User: The target is a bacterial ribosomal subunit interface protein.

Target sequence: MRVSIAARSFKASNKLQDYATTEVQRLKKYFDNIIDCDIILSYQKENKTCEILLTVYGTVLKAKDQKDDFYKSINSTVNKLEQQVKKYKQKMRKR

Starting antibody Fv, numbered sequentially along each chain: VH: QVQLVQSGAEVKKPGASVKVSCKAFGYTLTNHFIHWVRQAPGQGLEWVGWIHAEFGKINYAQKFQGRVTMTRDTSISTAYMELSRLRSDDTAVYYCARTHYRTGAIDIWGQGTMVTVSS VL: DIQMTQSPSSVSASVGDRVTIACRASESVNKYLNWYQQRPGKAPQLLIYAASNLQSGVPSRFSGSGSGTDFTLTINSLQPEDFATYYCQQYSSLPITFGGGTKLEIK

A model of the two together, with the target as the first chain:
Amino acid sequence: MRVSIAARSFKASNKLQDYATTEVQRLKKYFDNIIDCDIILSYQKENKTCEILLTVYGTVLKAKDQKDDFYKSINSTVNKLEQQVKKYKQKMRKR
Amino acid sequence: QVQLVQSGAEVKKPGASVKVSCKAFGYTLTNHFIHWVRQAPGQGLEWVGWIHAEFGKINYAQKFQGRVTMTRDTSISTAYMELSRLRSDDTAVYYCARTHYRTGAIDIWGQGTMVTVSS
Amino acid sequence: DIQMTQSPSSVSASVGDRVTIACRASESVNKYLNWYQQRPGKAPQLLIYAASNLQSGVPSRFSGSGSGTDFTLTINSLQPEDFATYYCQQYSSLPITFGGGTKLEIK
């Protein structure tokens, strides 16, 4: 799984980047063919937004959330993606 | 019936650009990738890249990075590949092809577009 | 990049023969391997997906096996319409890569 992080209009610290990279690795326990994980971090005033595009072989799964803190928004966005990955895997097995 | 129909053959000079279209019939470009794959005369298949129809996510093979641009217009169910700074070794049939949403396999191929680059 | 090596590059066979085509990946692709048939002047067509699943409408004389790095396409009781070129393709990682092809010819 290739992970990329883009921070819009700011420089993400190494600690934040490591946290984001580590958090998205949790998705691998639910699906073994995740190709890319694109993490987009942005903010407006107090809103810290995390958007993640997860490339699986048949499509792209997307989640987005905003919190007052990037660690919270990353965690929340990854939790939303977990549910989408589970649903996608269920659709693949319904043949 | 689901089909991908490509634009017609092109003859180009070195240094020019070509833009190949790929129109979907029988379904709407949505939740899947469109691949572009080329085949030089008498040669094997070479992946050029892909674009996600809904989100526009792109990946190009490194060989084409900087020379290829993939786009789509979902309002007319059409994907495009543009290749610039053409040279004679770009002569090939260019295919567009669809990834099946559930299996991830390439299940529908366009008929191919011959692009000939000659001086 | 994952290199896909097919063997043989060509094979001559007769109608009714059993033919086996091999595909080897430079690193594990798990089960994420497809097989395609291409007739002269035509676009490729999907035969097998995820190493061993037969695509709808493909005759049962075609079968695929393997996982990891070593894969096999088998054609039992070869028919006249089976003379074509066959490609393997991995989709475990980007870039997507194809084998060099195996041309199956009438003996």

Advisor: All structures and binding effects here are computed predictions, not measurements.

User: Take serine in place of heavy-chain Phe33 and tyrosine in place of light-chain Asn30. Is this mutant a poorer binder than the starting template?

Advisor: Phe33 rests on target Thr55, Thr59 and Val60, and Asn30 hydrogen-bonds to target Asp32. Yes, it is predicted to be far poorer. No reliable binding geometry emerges, and either mutation could be responsible.

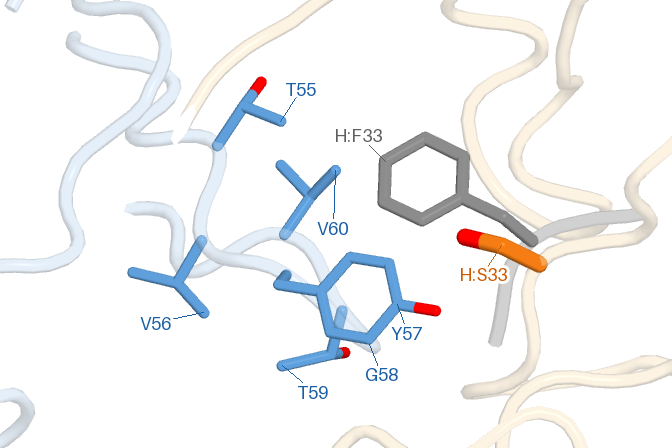
Serine (orange) in place of heavy-chain Phe33 (gray), with target Thr55, Thr59 and Val60 (blue). The close-ups each come from a single predicted structure, whose polar contacts are dashed; the description keeps to bonds found in a majority of the models.

User: Will aspartate in place of heavy-chain Asn31 let the antibody engage more strongly?

Advisor: Asn31 hydrogen-bonds to target Thr59 through backbone and side chain. No, predicted binding is about as strong, so the template stays. Aspartate only grazes target Gly58 and Thr59, suggesting those bonds contribute little.

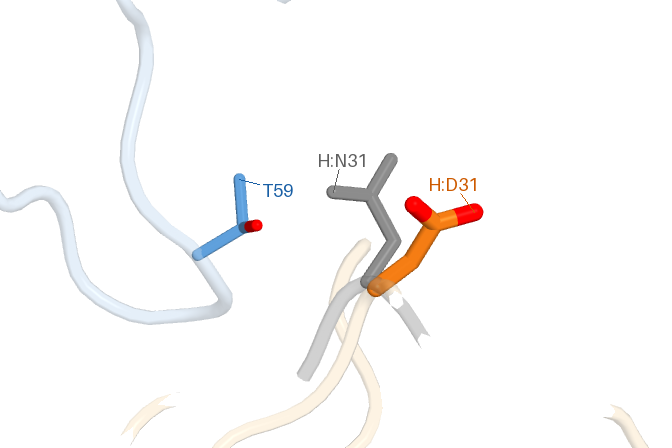
Aspartate in place of heavy-chain Asn31, with target Thr59.

User: Do arginine in place of heavy-chain Thr99 and glutamine in place of heavy-chain Arg102 weaken or strengthen the association?

Advisor: Thr99 lies against target Gly58, while Arg102 meets target Lys91 and Met92, near Arg95. They greatly weaken the predicted association, leaving no dependable pose. Arginine may be too bulky beside Gly58, though its effect is not isolated.

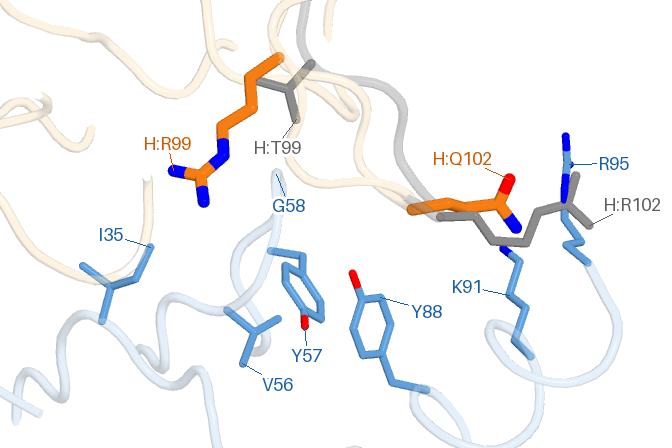
Arginine and glutamine in place of heavy-chain Thr99 and Arg102, with target Gly58, Lys91 and Arg95.

User: With phenylalanine in place of heavy-chain Arg102 and asparagine in place of light-chain Tyr49, is the antibody a poorer binder?

Advisor: Arg102, in CDR-H3, holds a positive charge near target Arg95, which framework Tyr49 just brushes. No, it is a better predicted binder and becomes the template. Phe102 covers target Lys91, Met92 and Arg95. Asn49 makes no lasting contact, and light-chain Asn30 and Tyr32 lose contacts with target Asp32. Relief of charge repulsion plausibly helps, but either mutation may contribute.

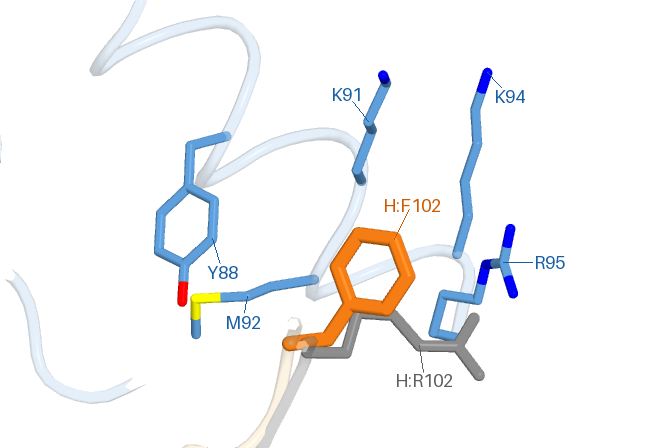
Phenylalanine in place of heavy-chain Arg102, with target Lys91, Met92 and Arg95.

User: Will leucine in place of both heavy-chain Phe33 and Gly104 make engagement stronger?

Advisor: Phe33 sits on target Thr55, Gly58, Thr59 and Val60; Gly104 hardly reaches target Tyr57 and Gly58. No, predicted engagement is far weaker. Without a trustworthy pose, lost ring packing and crowding at 104 are both possible causes.

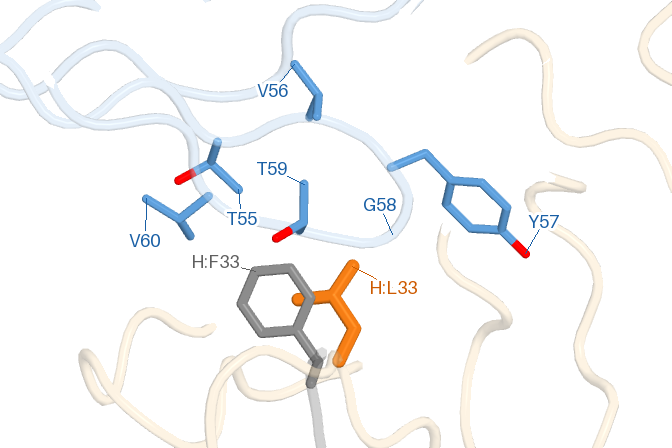
Leucine in place of heavy-chain Phe33, with target Thr55, Thr59 and Val60.

User: Does tyrosine in place of heavy-chain Phe55 weaken or strengthen the association?

Advisor: Phe55, in CDR-H2, leans on target strand residues Val60 and Lys62. The mutation is predicted to do neither and is not kept. Tyrosine meets the same residues, so its hydroxyl seems to add little.

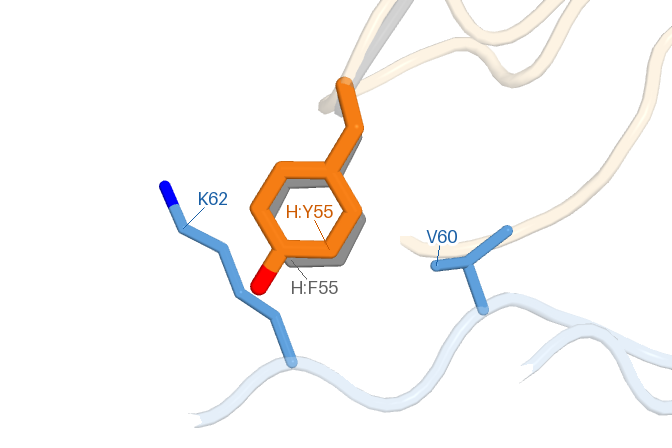
Tyrosine in place of heavy-chain Phe55, with target Val60 and Lys62.

User: Is a mutant with leucine in place of heavy-chain Tyr101 and glutamine in place of heavy-chain Phe102 a poorer binder?

Advisor: Tyr101 touches target Thr59 and Tyr88, its backbone hydrogen-bonding to the latter; Phe102 spans target Lys91, Met92 and Arg95. No, it is modelled as equivalent, and the template stands. Leucine keeps just the backbone bond, and glutamine just Lys91. Perhaps avoiding positive charge at 102 matters more than having a ring.

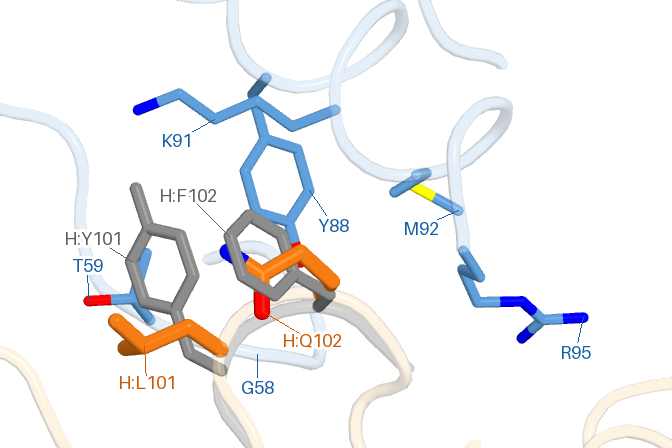
Leucine and glutamine in place of heavy-chain Tyr101 and Phe102, with target Tyr88 and Lys91.

User: Will leucine in place of heavy-chain Gly104, alone, give stronger engagement?

Advisor: Glycine only skims target Tyr57 and Gly58. No, expected binding is similar, so glycine stays. Leucine fits against target Tyr57 and Met92. That tolerance points to losing heavy-chain Phe33 as the double-leucine mutant's likely problem.

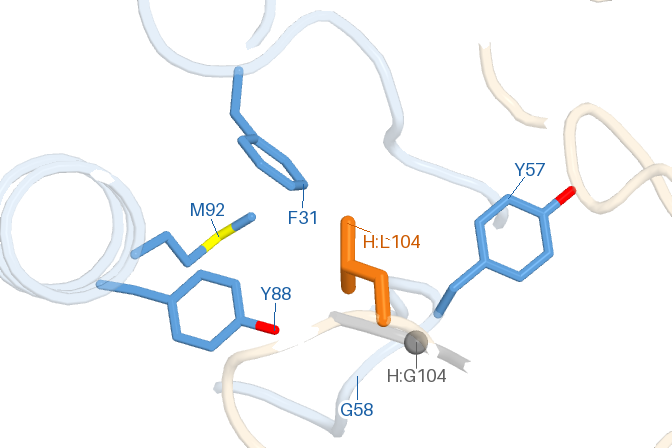
Leucine in place of heavy-chain Gly104, with target Tyr57 and Met92.

User: Does glutamine in place of heavy-chain His100 weaken or strengthen binding?

Advisor: His100 scarcely meets target Gly58. The prediction shows neither effect, and histidine remains. Glutamine is equally peripheral, which probably explains the indifference.

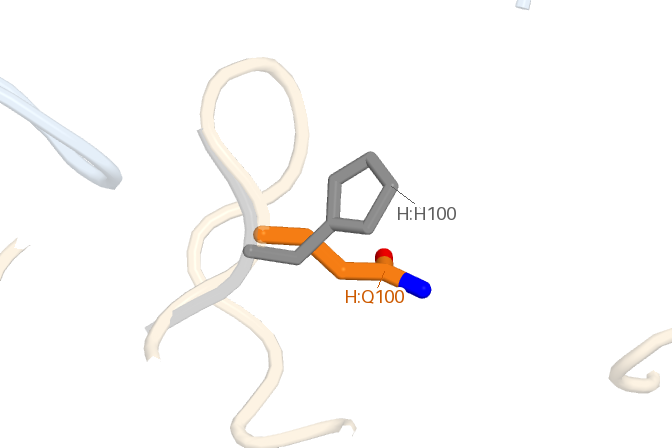
Glutamine in place of heavy-chain His100, with no target residue near enough to draw.

User: Does tyrosine in place of light-chain Leu94 make a poorer binder?

Advisor: Leu94, in CDR-L3, packs against target Ile35. No, it makes an equivalent predicted binder and is not carried forward. Tyrosine also reaches Ile35, so either side chain apparently supplies enough nonpolar surface.

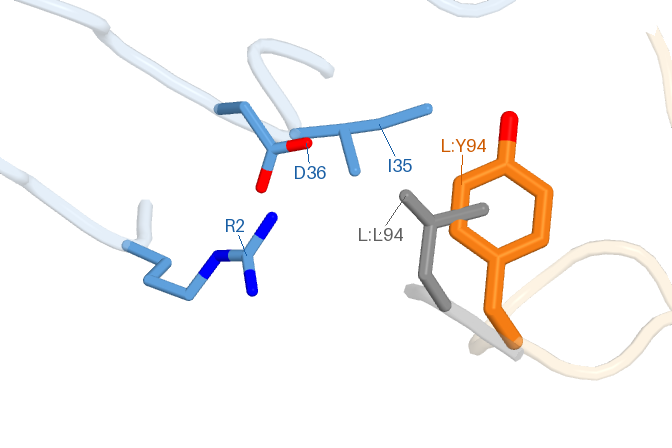
Tyrosine in place of light-chain Leu94, with target Ile35.

User: Will aspartate in place of heavy-chain Asn31 and arginine in place of heavy-chain Phe33 tighten engagement?

Advisor: Asn31's backbone bonds to target Thr59, part of the patch beneath Phe33. No, computed binding is far weaker, with no credible pose. Aspartate alone is tolerated in the starting antibody, so the likelier cause is a charged arginine replacing the well-packed ring.

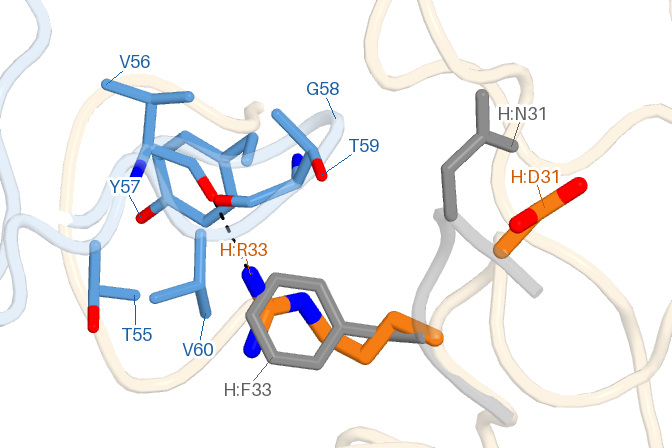
Aspartate and arginine in place of heavy-chain Asn31 and Phe33, with target Thr59 and Val60.

User: Does phenylalanine in place of heavy-chain Leu29 weaken or strengthen the association?

Advisor: Leu29, in CDR-H1, has no persistent target contact. The mutation strengthens the predicted association and joins the template. Phe29 also stays off the target; elsewhere, light-chain Tyr32 regains packing against target Asp32 and heavy-chain Lys57 leaves target Val60. These contacts do not clearly explain the gain, which might reflect better support of the loop.

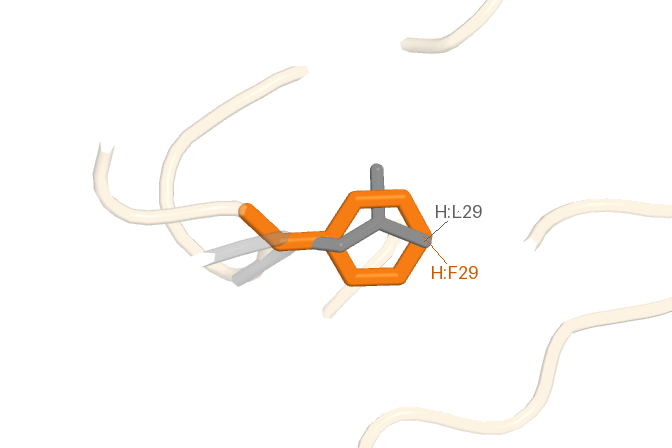
Phenylalanine in place of heavy-chain Leu29, with no target residue near enough to draw.

User: Is a mutant with valine in place of heavy-chain Phe102 and leucine in place of light-chain Tyr32 a poorer binder?

Advisor: Phe102 contacts target Tyr88, Lys91, Met92 and Arg95; Tyr32 lies against target loop residues Asp32, Asn33 and Tyr57. Yes, it is predicted to be poorer. Valine keeps most of the packing and bonds to Tyr88 through its backbone, while leucine loses Asp32. The light-chain mutation may therefore cost more.

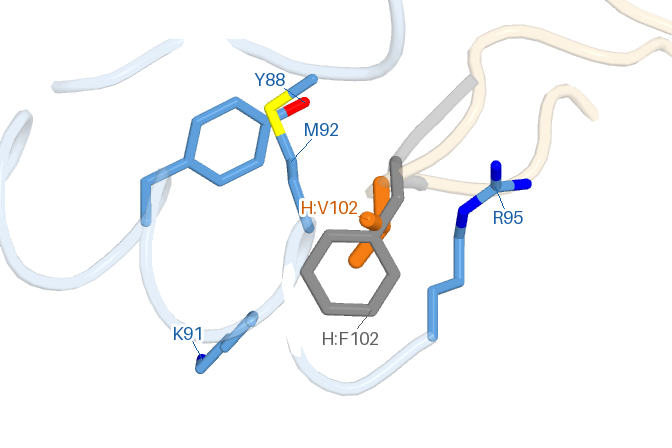
Valine in place of heavy-chain Phe102, with target Tyr88, Lys91, Met92 and Arg95.

User: Will leucine in place of both heavy-chain Phe55 and light-chain Tyr32 let the antibody engage more strongly?

Advisor: Phe55 touches target Val60 and Lys62, and Tyr32 target Asp32, Asn33 and Tyr57. No, less strongly, by prediction. Leu55 retains both partners, while Leu32 again misses Asp32. The shared light-chain mutation is the natural suspect, although neither mutant isolates it.

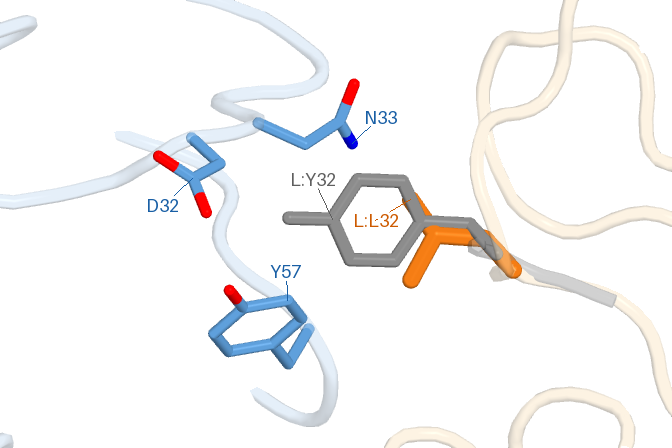
Leucine in place of light-chain Tyr32, with target Asp32, Asn33 and Tyr57.

User: Do isoleucine in place of heavy-chain Tyr101 and glutamine in place of heavy-chain Gly104 weaken or strengthen the association?

Advisor: Tyr101 rests on target Thr59 and Tyr88, while Gly104 merely grazes target Tyr57 and Gly58. They strengthen the modelled association, and both enter the template. Isoleucine preserves tyrosine's packing and backbone bond. Glutamine settles against target Tyr57, Gly58 and Met92 and hydrogen-bonds to Tyr88. Filling that space while adding a polar bond may explain the gain, but the credit belongs to the pair.

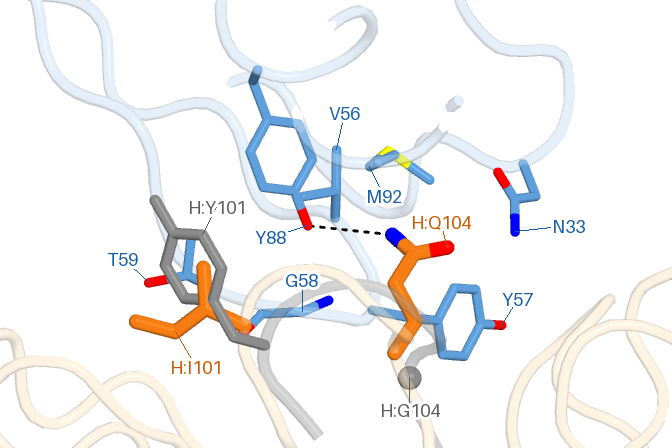
Isoleucine and glutamine in place of heavy-chain Tyr101 and Gly104, with target Tyr57, Tyr88 and Met92.

User: With asparagine in place of heavy-chain Ile101 and threonine in place of light-chain Tyr32, is the antibody a poorer binder?

Advisor: Ile101 meets target Thr59 and Tyr88; Tyr32 touches target Asp32 and Asn33, hydrogen-bonding to the former. Yes, a far poorer predicted binder. Asparagine retains only the backbone bond to Tyr88, threonine hardly reaches Asn33, and heavy-chain Asn31 and His52 lose their bonds to Thr59. Losing packing on both chains probably loosens the fit.

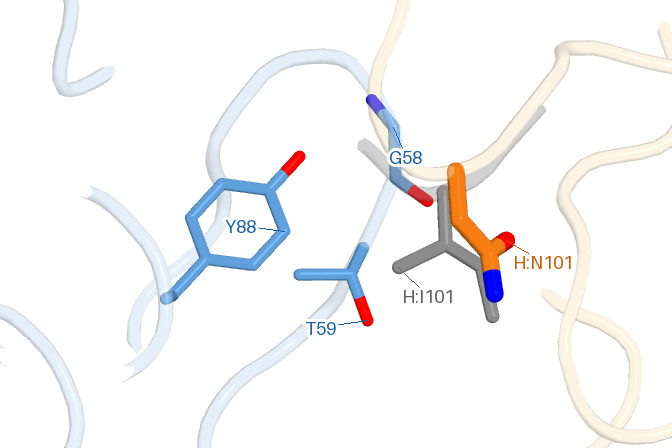
Asparagine in place of heavy-chain Ile101, with target Thr59 and Tyr88.

User: Will glutamate in place of heavy-chain Trp50 and methionine in place of heavy-chain Gln104 give stronger engagement?

Advisor: Trp50 covers target Ile35 and Tyr57, while Gln104 touches target Tyr57, Gly58 and Met92 and bonds to Tyr88. No, predicted engagement is much weaker. Glutamate finds no stable partner, and methionine keeps the packing without the hydrogen bond. A charged group seems ill suited to tryptophan's nonpolar patch, though both losses may matter.

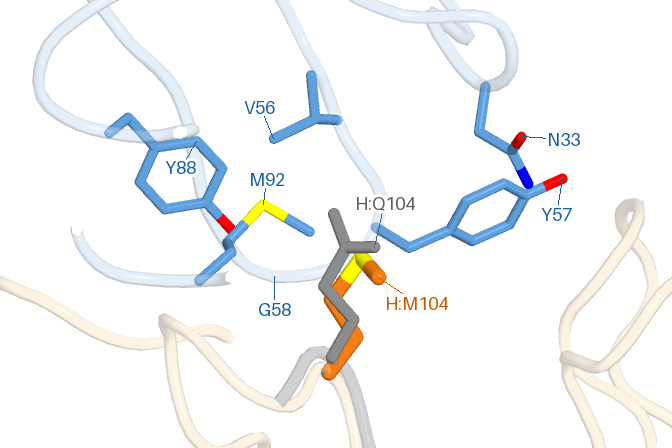
Methionine in place of heavy-chain Gln104, with target Tyr57, Tyr88 and Met92.

User: Which design ranks best overall?

Advisor: The current template, predicted to bind far better than the start. Its heavy chain has phenylalanine in place of Leu29 and Arg102, isoleucine in place of Tyr101 and glutamine in place of Gly104; its light chain has asparagine in place of Tyr49.

Its sequence: VH: QVQLVQSGAEVKKPGASVKVSCKAFGYTFTNHFIHWVRQAPGQGLEWVGWIHAEFGKINYAQKFQGRVTMTRDTSISTAYMELSRLRSDDTAVYYCARTHIFTQAIDIWGQGTMVTVSS VL: DIQMTQSPSSVSASVGDRVTIACRASESVNKYLNWYQQRPGKAPQLLINAASNLQSGVPSRFSGSGSGTDFTLTINSLQPEDFATYYCQQYSSLPITFGGGTKLEIK

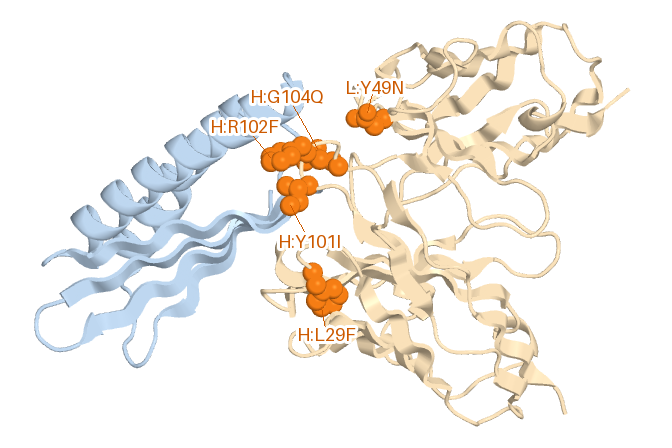
The whole final complex, target pale blue and antibody pale orange, with side chains differing from the start as orange spheres.

User: What does this target want from a binder?

Advisor: The predictions favor aromatic side chains across its strands and loops: heavy-chain Phe33 on target Gly58 to Val60, heavy-chain Trp50 on target Ile35 and Tyr57, and light-chain Tyr32 on target Asp32 and Asn33, though the evidence comes from paired mutations. Around them, heavy-chain His52 hydrogen-bonds to target Thr59, and heavy-chain Lys57 forms salt bridges with target Asp36 and Asp38; neither is varied here.

Along the target helix bearing Tyr88, Lys91 and Met92, the favored heavy-chain combination is a hydrophobic residue at 101, an uncharged one at 102 and a glutamine at 104 that both packs and hydrogen-bonds. Away from the interface, phenylalanine is preferred at heavy-chain 29. Heavy-chain 55 and light-chain 94 accept tyrosine without benefit.

The predictions argue against trading the central rings for smaller or charged residues and, more tentatively, against arginine beside target Gly58 or Arg95.